A nanobody against a DUF2267 domain-containing protein

An exposed valine, set on a helix between acidic residues and small hydrophobic ones, marked the middle of the site on this DUF2267 domain-containing protein from Actinomycetes. The binder was a nanobody of 122 residues. All structures and outcomes described here came from computation, and none was measured.

Target sequence: MKYNEFIEAVAGRVGGSQDEAAVLAVAVLATLAERLTADEAHDLSSELPKALQGPLRGRRSRPAEAFGVDEFVRRVAERAGVGPDRARVGTRAVFATLHEAVSGGEFRDVVAQLPPEFADLIETVPRHTRAPG

Starting nanobody: QVQLVESGGGLVQAGGSLRLSCAASGSSISRYTMGWYRQAPGKQRELVAVIFRFGYTIYADSVEGRSTISSDNAKNTVYLQLSSLKPEDTAVYYCNAFKLGKDEGGGEESYWGQGTQVTVSS

Folding the sequences together gives this model.
Amino acid sequence: MKYNEFIEAVAGRVGGSQDEAAVLAVAVLATLAERLTADEAHDLSSELPKALQGPLRGRRSRPAEAFGVDEFVRRVAERAGVGPDRARVGTRAVFATLHEAVSGGEFRDVVAQLPPEFADLIETVPRHTRAPG
Amino acid sequence: QVQLVESGGGLVQAGGSLRLSCAASGSSISRYTMGWYRQAPGKQRELVAVIFRFGYTIYADSVEGRSTISSDNAKNTVYLQLSSLKPEDTAVYYCNAFKLGKDEGGGEESYWGQGTQVTVSS
Repeated sequence: MKYNEFIEAVAGRVGGSQDEAAVLAVAVLATLAERLTADEAHDLSSELPKALQGPLRGRRSRPAEAFGVDEFVRRVAERAGVGPDRARVGTRAVFATLHEAVSGGEFRDVVAQLPPEFADLIETVPRHTRAPG
Repeated sequence: QVQLVESGGGLVQAGGSLRLSCAASGSSISRYTMGWYRQAPGKQRELVAVIFRFGYTIYADSVEGRSTISSDNAKNTVYLQLSSLKPEDTAVYYCNAFKLGKDEGGGEESYWGQGTQVTVSS
């Protein structure tokens, strides 16, 4: 999946602009890099468009942090500069887009590192409407 | 509100380098996702590079490895360093400042400069 296709898919799921989708995508990937082991974040990044690999790389020797879904959403909200409800919507949209973008094996490996409370965030999010422009 | 003024464009030989500047006024660039976009004749405007408030950067594939976006909060200015320039880099380059509303009443804010021309001769 190319960068613009990834961002369009996120935008379609959040019902927002491509600029908002880019902010949310990077915020979620940067937060995911903190929650995953460095090896898994690197493996995930290798299946993403080059422009989206940066947030997942550069943490080679740092251990994964063990935080749950509420802290995940709070970090996304802080990074993106949005309220927690918008951060949750964006997080679900990015996970759904990752599921489309990467191999089933890679997505399963990511999910295996997340505690069960992430199930609601991992749920597939359909694309509702595409905003014009 | 923020006002953006680009500078540093011009005519450059292929293989050369340019540093584009985007001077902001009216608000601090630290409040915004700052970006560079370009539009060549007959083409749609495209992303070149973005620097997010938390410091991560994104580059378009077409400029990856030969561009660097950076910011200087003290000068309230964002830069785009372009190197190994090619004729296909010929375009008007635009600076953008973008942020989302934090509260439910704030929509997104997007501000654009007027652009600076970059022309790369073969």

Residues are numbered sequentially along each chain, without an antibody numbering scheme. At the start, the binder's Phe52, Phe98 and Leu100 surrounded that valine, the target's Val23. Each variant was made from, and compared with, the best design so far, called the working design. All replacements were in the binder.

Gly105Pro replaced a CDR3 glycine that had no lasting contact with the target. It was predicted to favor binding and entered the working design. The proline only grazed the target's Glu20 and Arg86, so it may have acted by stiffening the loop. Elsewhere, the binder's Tyr56 gained hydrogen bonds to the target backbone, while its Glu108 lost one to the target's Ser17.

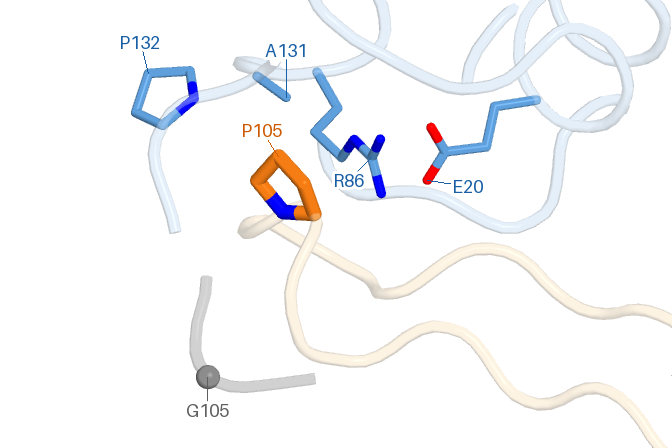
Gly105Pro near the target's Glu20 and Arg86, with the old residue in gray, the new in orange and target residues in blue. Each close-up shows one of several predicted models, with close polar atoms joined by dashes; a bond that most other predictions lack is treated as absent in the text.

Phe54Leu altered a CDR2 residue that lay against the target's Val26, Ala27, Ala30 and Arg79. In the working design, it shifted predicted binding very unfavorably. No reliable binding mode emerged. Leucine is hydrophobic too, but probably could not cover this patch as a flat ring did.

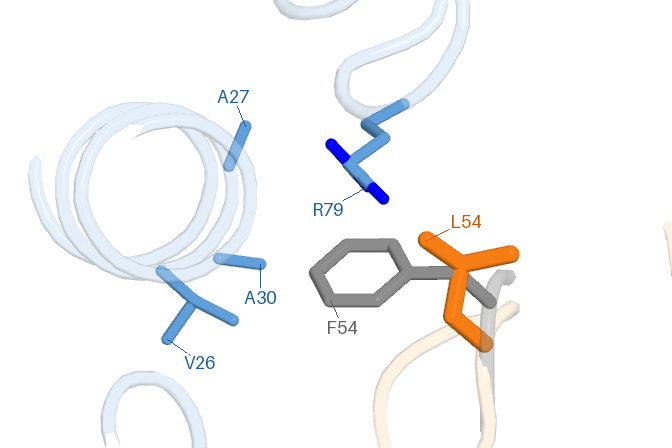
Phe54Leu with the target's Val26, Ala27, Ala30 and Arg79.

Phe54Val put a short, branched side chain against the same four target residues. The binder's modelled hold loosened. Valine kept only the contact with Arg79, apparently lacking the reach for the others, and the neighboring Tyr56 lost its hydrogen bonds to the target backbone.

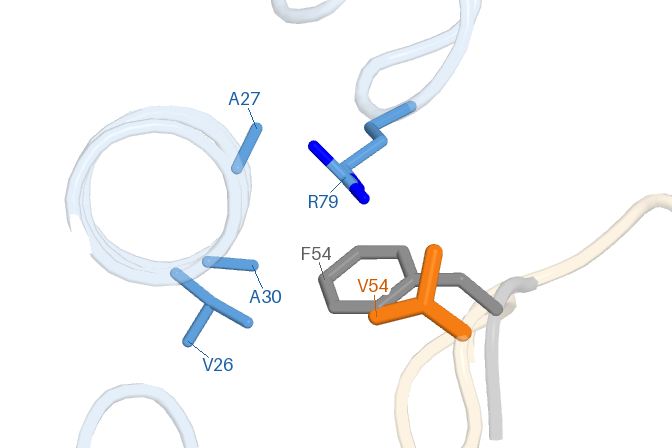
Phe54Val with the target's Val26, Ala27, Ala30 and Arg79.

Phe54Tyr added a hydroxyl to the ring on that patch. The result was a poorer predicted binder. Tyrosine lay against the target's Glu78 and Arg79, away from Val26 and the alanines, and the binder's Arg53 and Tyr56 lost hydrogen bonds. The nonpolar patch seemingly had no place for a hydroxyl, and Phe54 stayed.

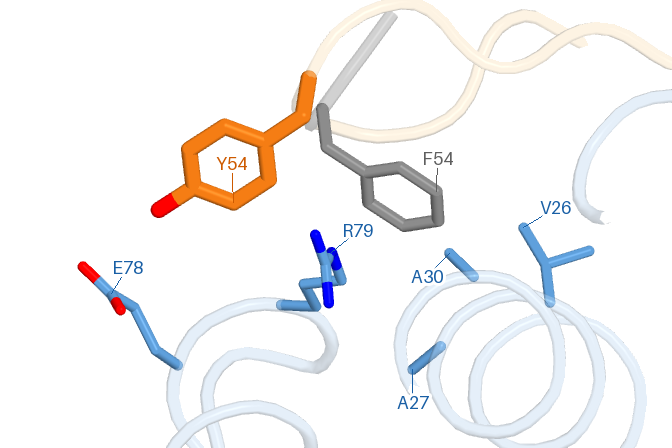
Phe54Tyr with the target's Val26, Ala27, Ala30, Glu78 and Arg79.

Asp103Arg reversed the charge of a CDR3 residue that brushed the target's Gly83 and Arg86. Relative to the working design, the variant was expected to bind far more poorly. The arginine found no stable partner, and several CDR2 contacts disappeared. Repulsion from Arg86 was a plausible cause.

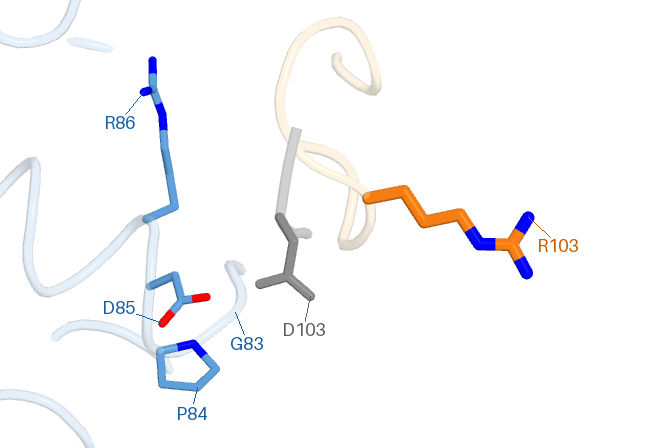
Asp103Arg beside the target's Gly83, Pro84, Asp85 and Arg86.

Leu100Phe enlarged a CDR3 residue nestled among the target's Glu20, Val23, Leu24 and Val82. Computed binding deteriorated sharply, and the nanobody could not be placed with confidence. The ring may have been too bulky for a space bordered by the binder's own Phe98.

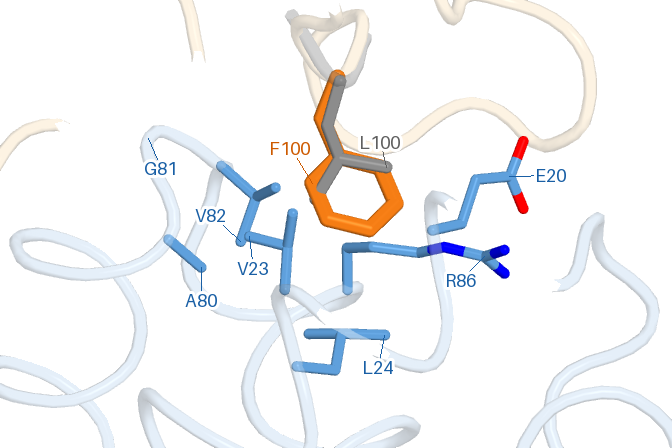
Leu100Phe among the target's Glu20, Val23, Leu24 and Val82.

Phe54Gly + Tyr56Phe + Pro105Gly removed the ring on the Val26 patch, the hydroxyl of a tyrosine hydrogen-bonded to the backbone of the target's Ala51 and Gly54, and the proline near Arg86. The combination was predicted to be highly unfavorable and gave no dependable complex. Losing Phe54 was a likely contributor, though the three effects could not be separated.

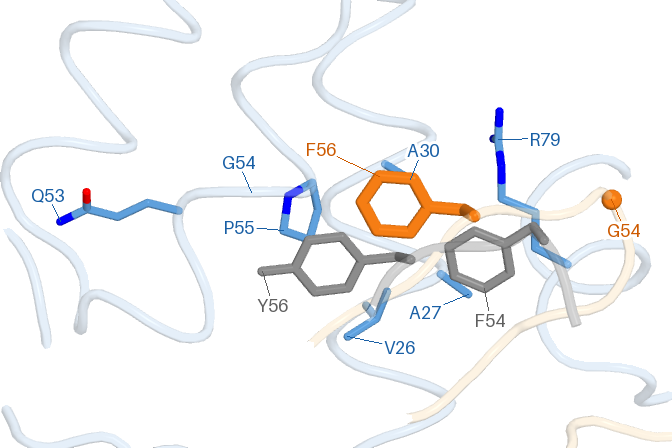
Phe54Gly and Tyr56Phe with the target's Val26, Ala30, Gly54, Pro55 and Arg79.

Leu100Trp + Asp103Leu + Glu108Gln changed the leucine beside the target's Val23, the aspartate near its Arg86, and a glutamate that formed a salt bridge with that arginine. Together they moved modelled binding far in the unfavorable direction, leaving the orientation uncertain. Crowding by tryptophan and the loss of two negative charges could each have contributed.

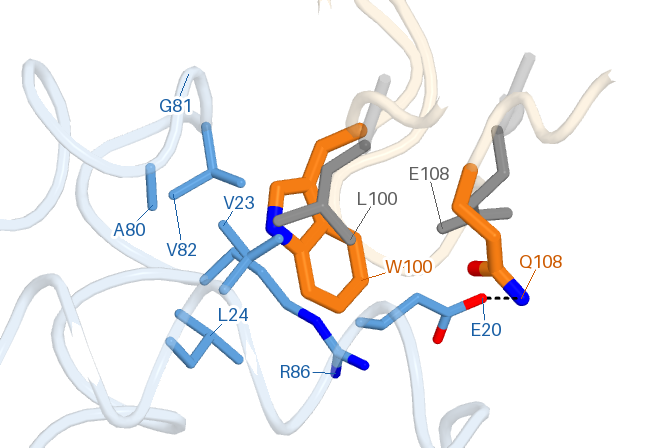
Leu100Trp and Glu108Gln with the target's Glu20, Val23, Val82 and Arg86.

Tyr56Lys replaced the CDR2 tyrosine, which besides its hydrogen bonds rested on the target's Val26, Gly54 and Pro55. The predicted hold became much looser, with no trustworthy placement. A long, charged side chain was probably ill suited to this largely nonpolar surface.

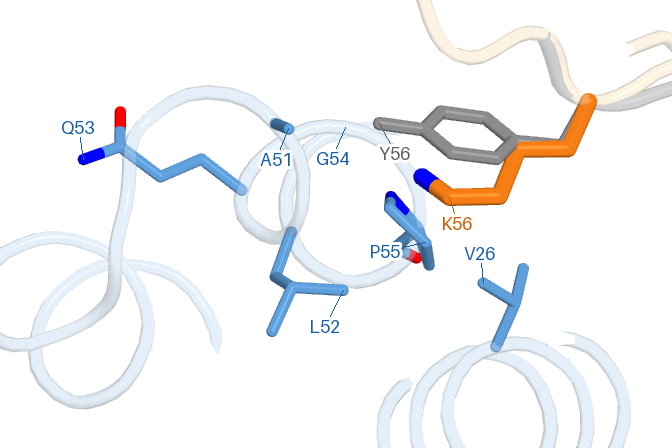
Tyr56Lys, overlaid on the earlier pose, near the target's Val26, Ala51, Gly54 and Pro55.

Ile58Phe introduced a ring where isoleucine at the end of CDR2 met the target's Tyr3. This made a much worse predicted binder, for which no convincing arrangement was found. The spot may have been too tight for an aromatic side chain.

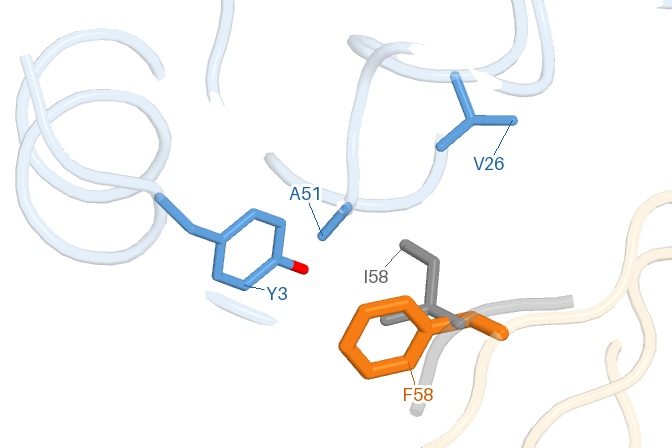
Ile58Phe with the target's Tyr3, Val26 and Ala51.

Glu108Ile removed a CDR3 carboxylate that paired with the target's Arg86 but also lay against the like-charged Glu20. Compared with the working design, the variant was computed to be a far poorer binder and had no well-defined pose. A polar partner for this charged surface apparently mattered more than relief from repulsion.

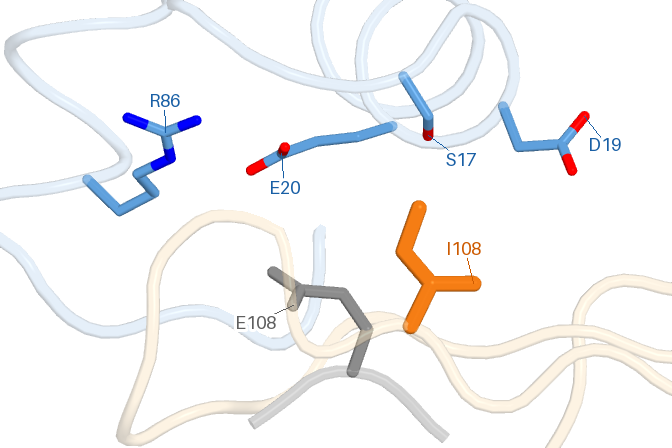
Glu108Ile with the target's Ser17, Asp19, Glu20 and Arg86.

Phe98Leu shrank a CDR3 residue that touched the target's Asp19, Glu20 and Val23. Predicted binding improved, and the replacement was carried forward. Leucine touched only Asp19. The binder's Glu108 regained its hydrogen bond to the target's Ser17 and no longer pressed on Glu20, although it approached Asp19. Other CDR3 contacts were lost, so the smaller residue perhaps helped by letting the loop settle differently.

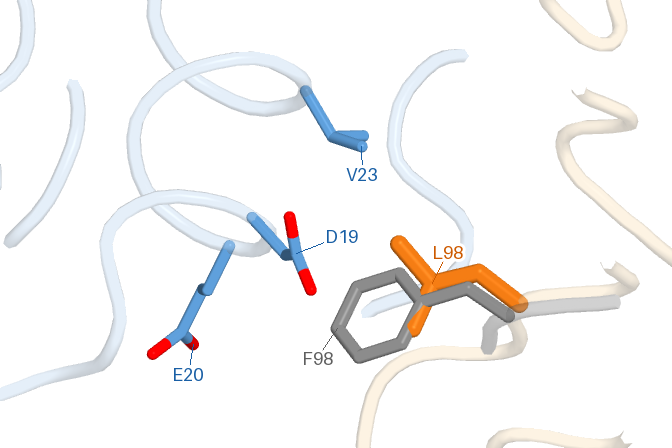
Phe98Leu with the target's Asp19, Glu20 and Val23.

Leu100Phe was then made with Leu98 present, where Leu100 contacted the target's Glu20, Val23 and Val82. It was computed to be unfavorable, though less severely than before. The ring kept those contacts and added Asp19, but the binder's Arg53 lost its hydrogen bond to the target's Arg79 backbone. Leu98 may have left more room, yet additional contacts did not amount to a better fit.

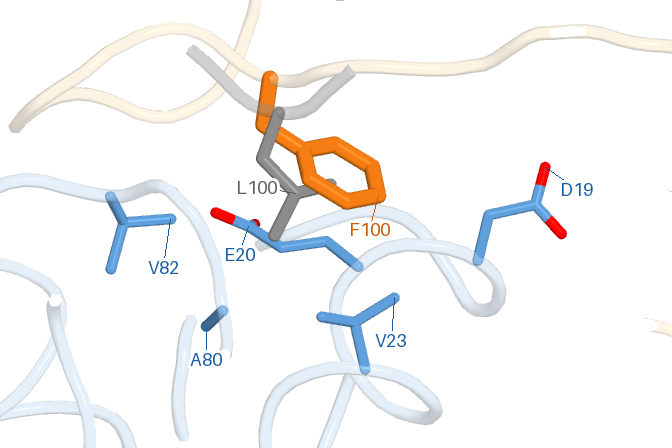
Leu100Phe with the target's Asp19, Glu20, Val23 and Val82.

Thr33Arg + Ile58Val + Leu98Ile changed a CDR1 threonine that skimmed the target's Val23, the isoleucine on Tyr3 and the leucine on Asp19. The set shifted expected binding unfavorably. Arg33 formed a salt bridge with Asp19 and leaned on Val23, and Ile98 still met Asp19, but Val58 left Tyr3 and only brushed Ala51. That loss may have outweighed the salt bridge, although no replacement was tested alone.

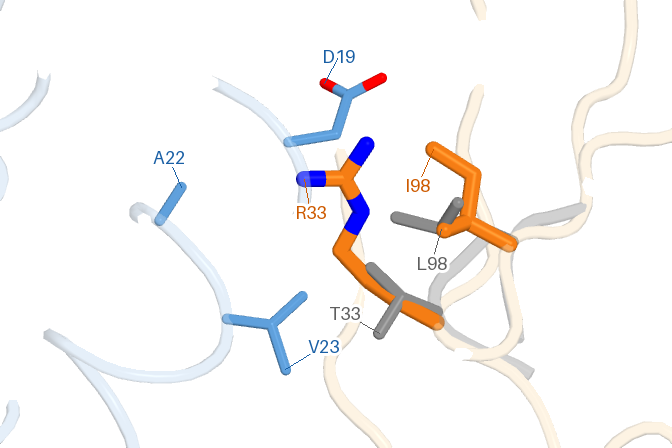
Thr33Arg and Leu98Ile with the target's Asp19, Ala22 and Val23.

Leu100Asp placed a carboxylate where leucine met the target's Glu20, Val23 and Val82. The computed hold weakened greatly, and no credible complex was obtained. Burying a charge against two valines and beside a glutamate was presumably costly.

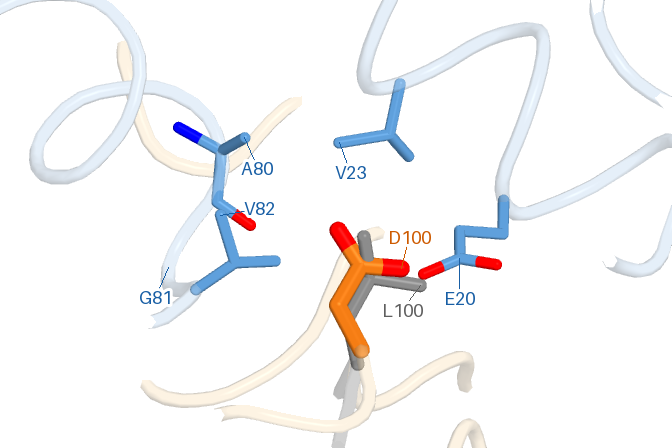
Leu100Asp with the target's Glu20, Val23 and Val82.

Thr33Asn exchanged the threonine at the fringe of the target's Val23 for another small polar residue. The outcome was a better predicted binder, which became the working design. Asparagine touched Val23 just as lightly, and the contacts did not explain the gain.

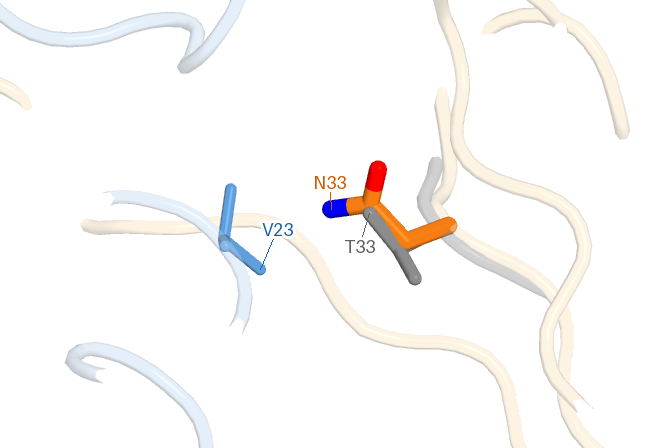
Thr33Asn beside the target's Val23.

Tyr56Ala + Lys102Arg + Glu104Arg replaced the tyrosine on the target's Val26, Gly54 and Pro55, a CDR3 lysine whose backbone bonded to that of Gly83, and a glutamate that grazed Arg86. The variant was predicted to bind better than the working design and was kept. Ala56 scarcely reached Val26, but the binder's Ile58 now met Ala51 and Pro55, and Phe54 met Ala30. Arg102 retained the backbone bond and added contact with Val82, while Arg104 had no steady partner. Neighbors may have filled the space the tyrosine left, but no single replacement could be credited.

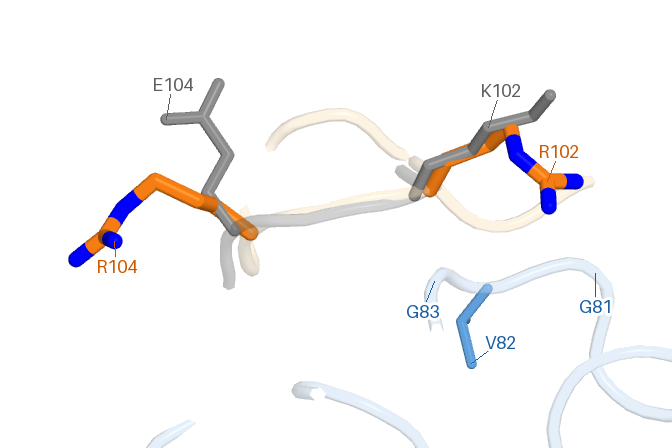
Lys102Arg and Glu104Arg near the target's Gly81, Val82 and Gly83.

The best design overall thus carried Thr33Asn + Tyr56Ala + Phe98Leu + Lys102Arg + Glu104Arg + Gly105Pro. It was predicted to bind far better than the starting nanobody, with a confidently modelled interface.

Final nanobody: QVQLVESGGGLVQAGGSLRLSCAASGSSISRYNMGWYRQAPGKQRELVAVIFRFGATIYADSVEGRSTISSDNAKNTVYLQLSSLKPEDTAVYYCNALKLGRDRPGGEESYWGQGTQVTVSS

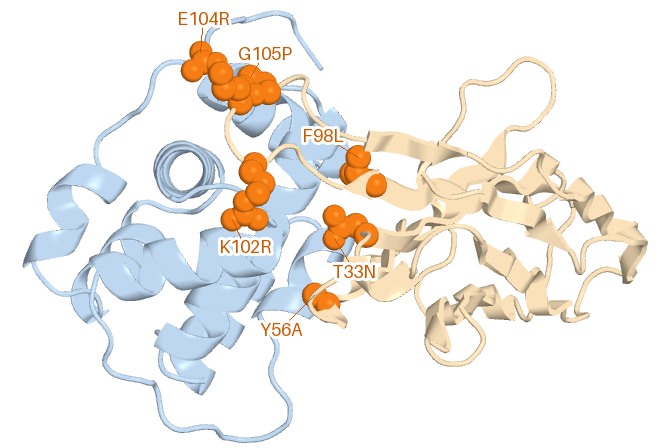
The final complex, with the target in pale blue, the binder in pale orange and side chains that differ from the start as orange spheres.

The predictions favored closely fitted hydrophobic side chains at the core of the binder's interface: Phe54 on the target's Val26, Ala27, Ala30 and Arg79, Leu100 between Val23 and Val82, and Ile58 against Tyr3. The binder's Phe52 also covered Val23 and Val26, and its Arg53 bonded to the backbone of Glu78 and Arg79, but neither was varied. Around this core, the models preferred leucine to phenylalanine at 98, asparagine at 33, proline at 105, and acidic residues at 103 and 108, near the target's Arg86 and Ser17. Position 102 bonded to Gly83 through its backbone as either lysine or arginine, and position 56 could be as small as alanine, at least alongside Arg102 and Arg104. The predictions disfavored smaller or hydroxyl-bearing residues at 54, rings at 58 and 100, negative charge at 100, positive charge at 56 and 103, and a hydrophobic residue at 108.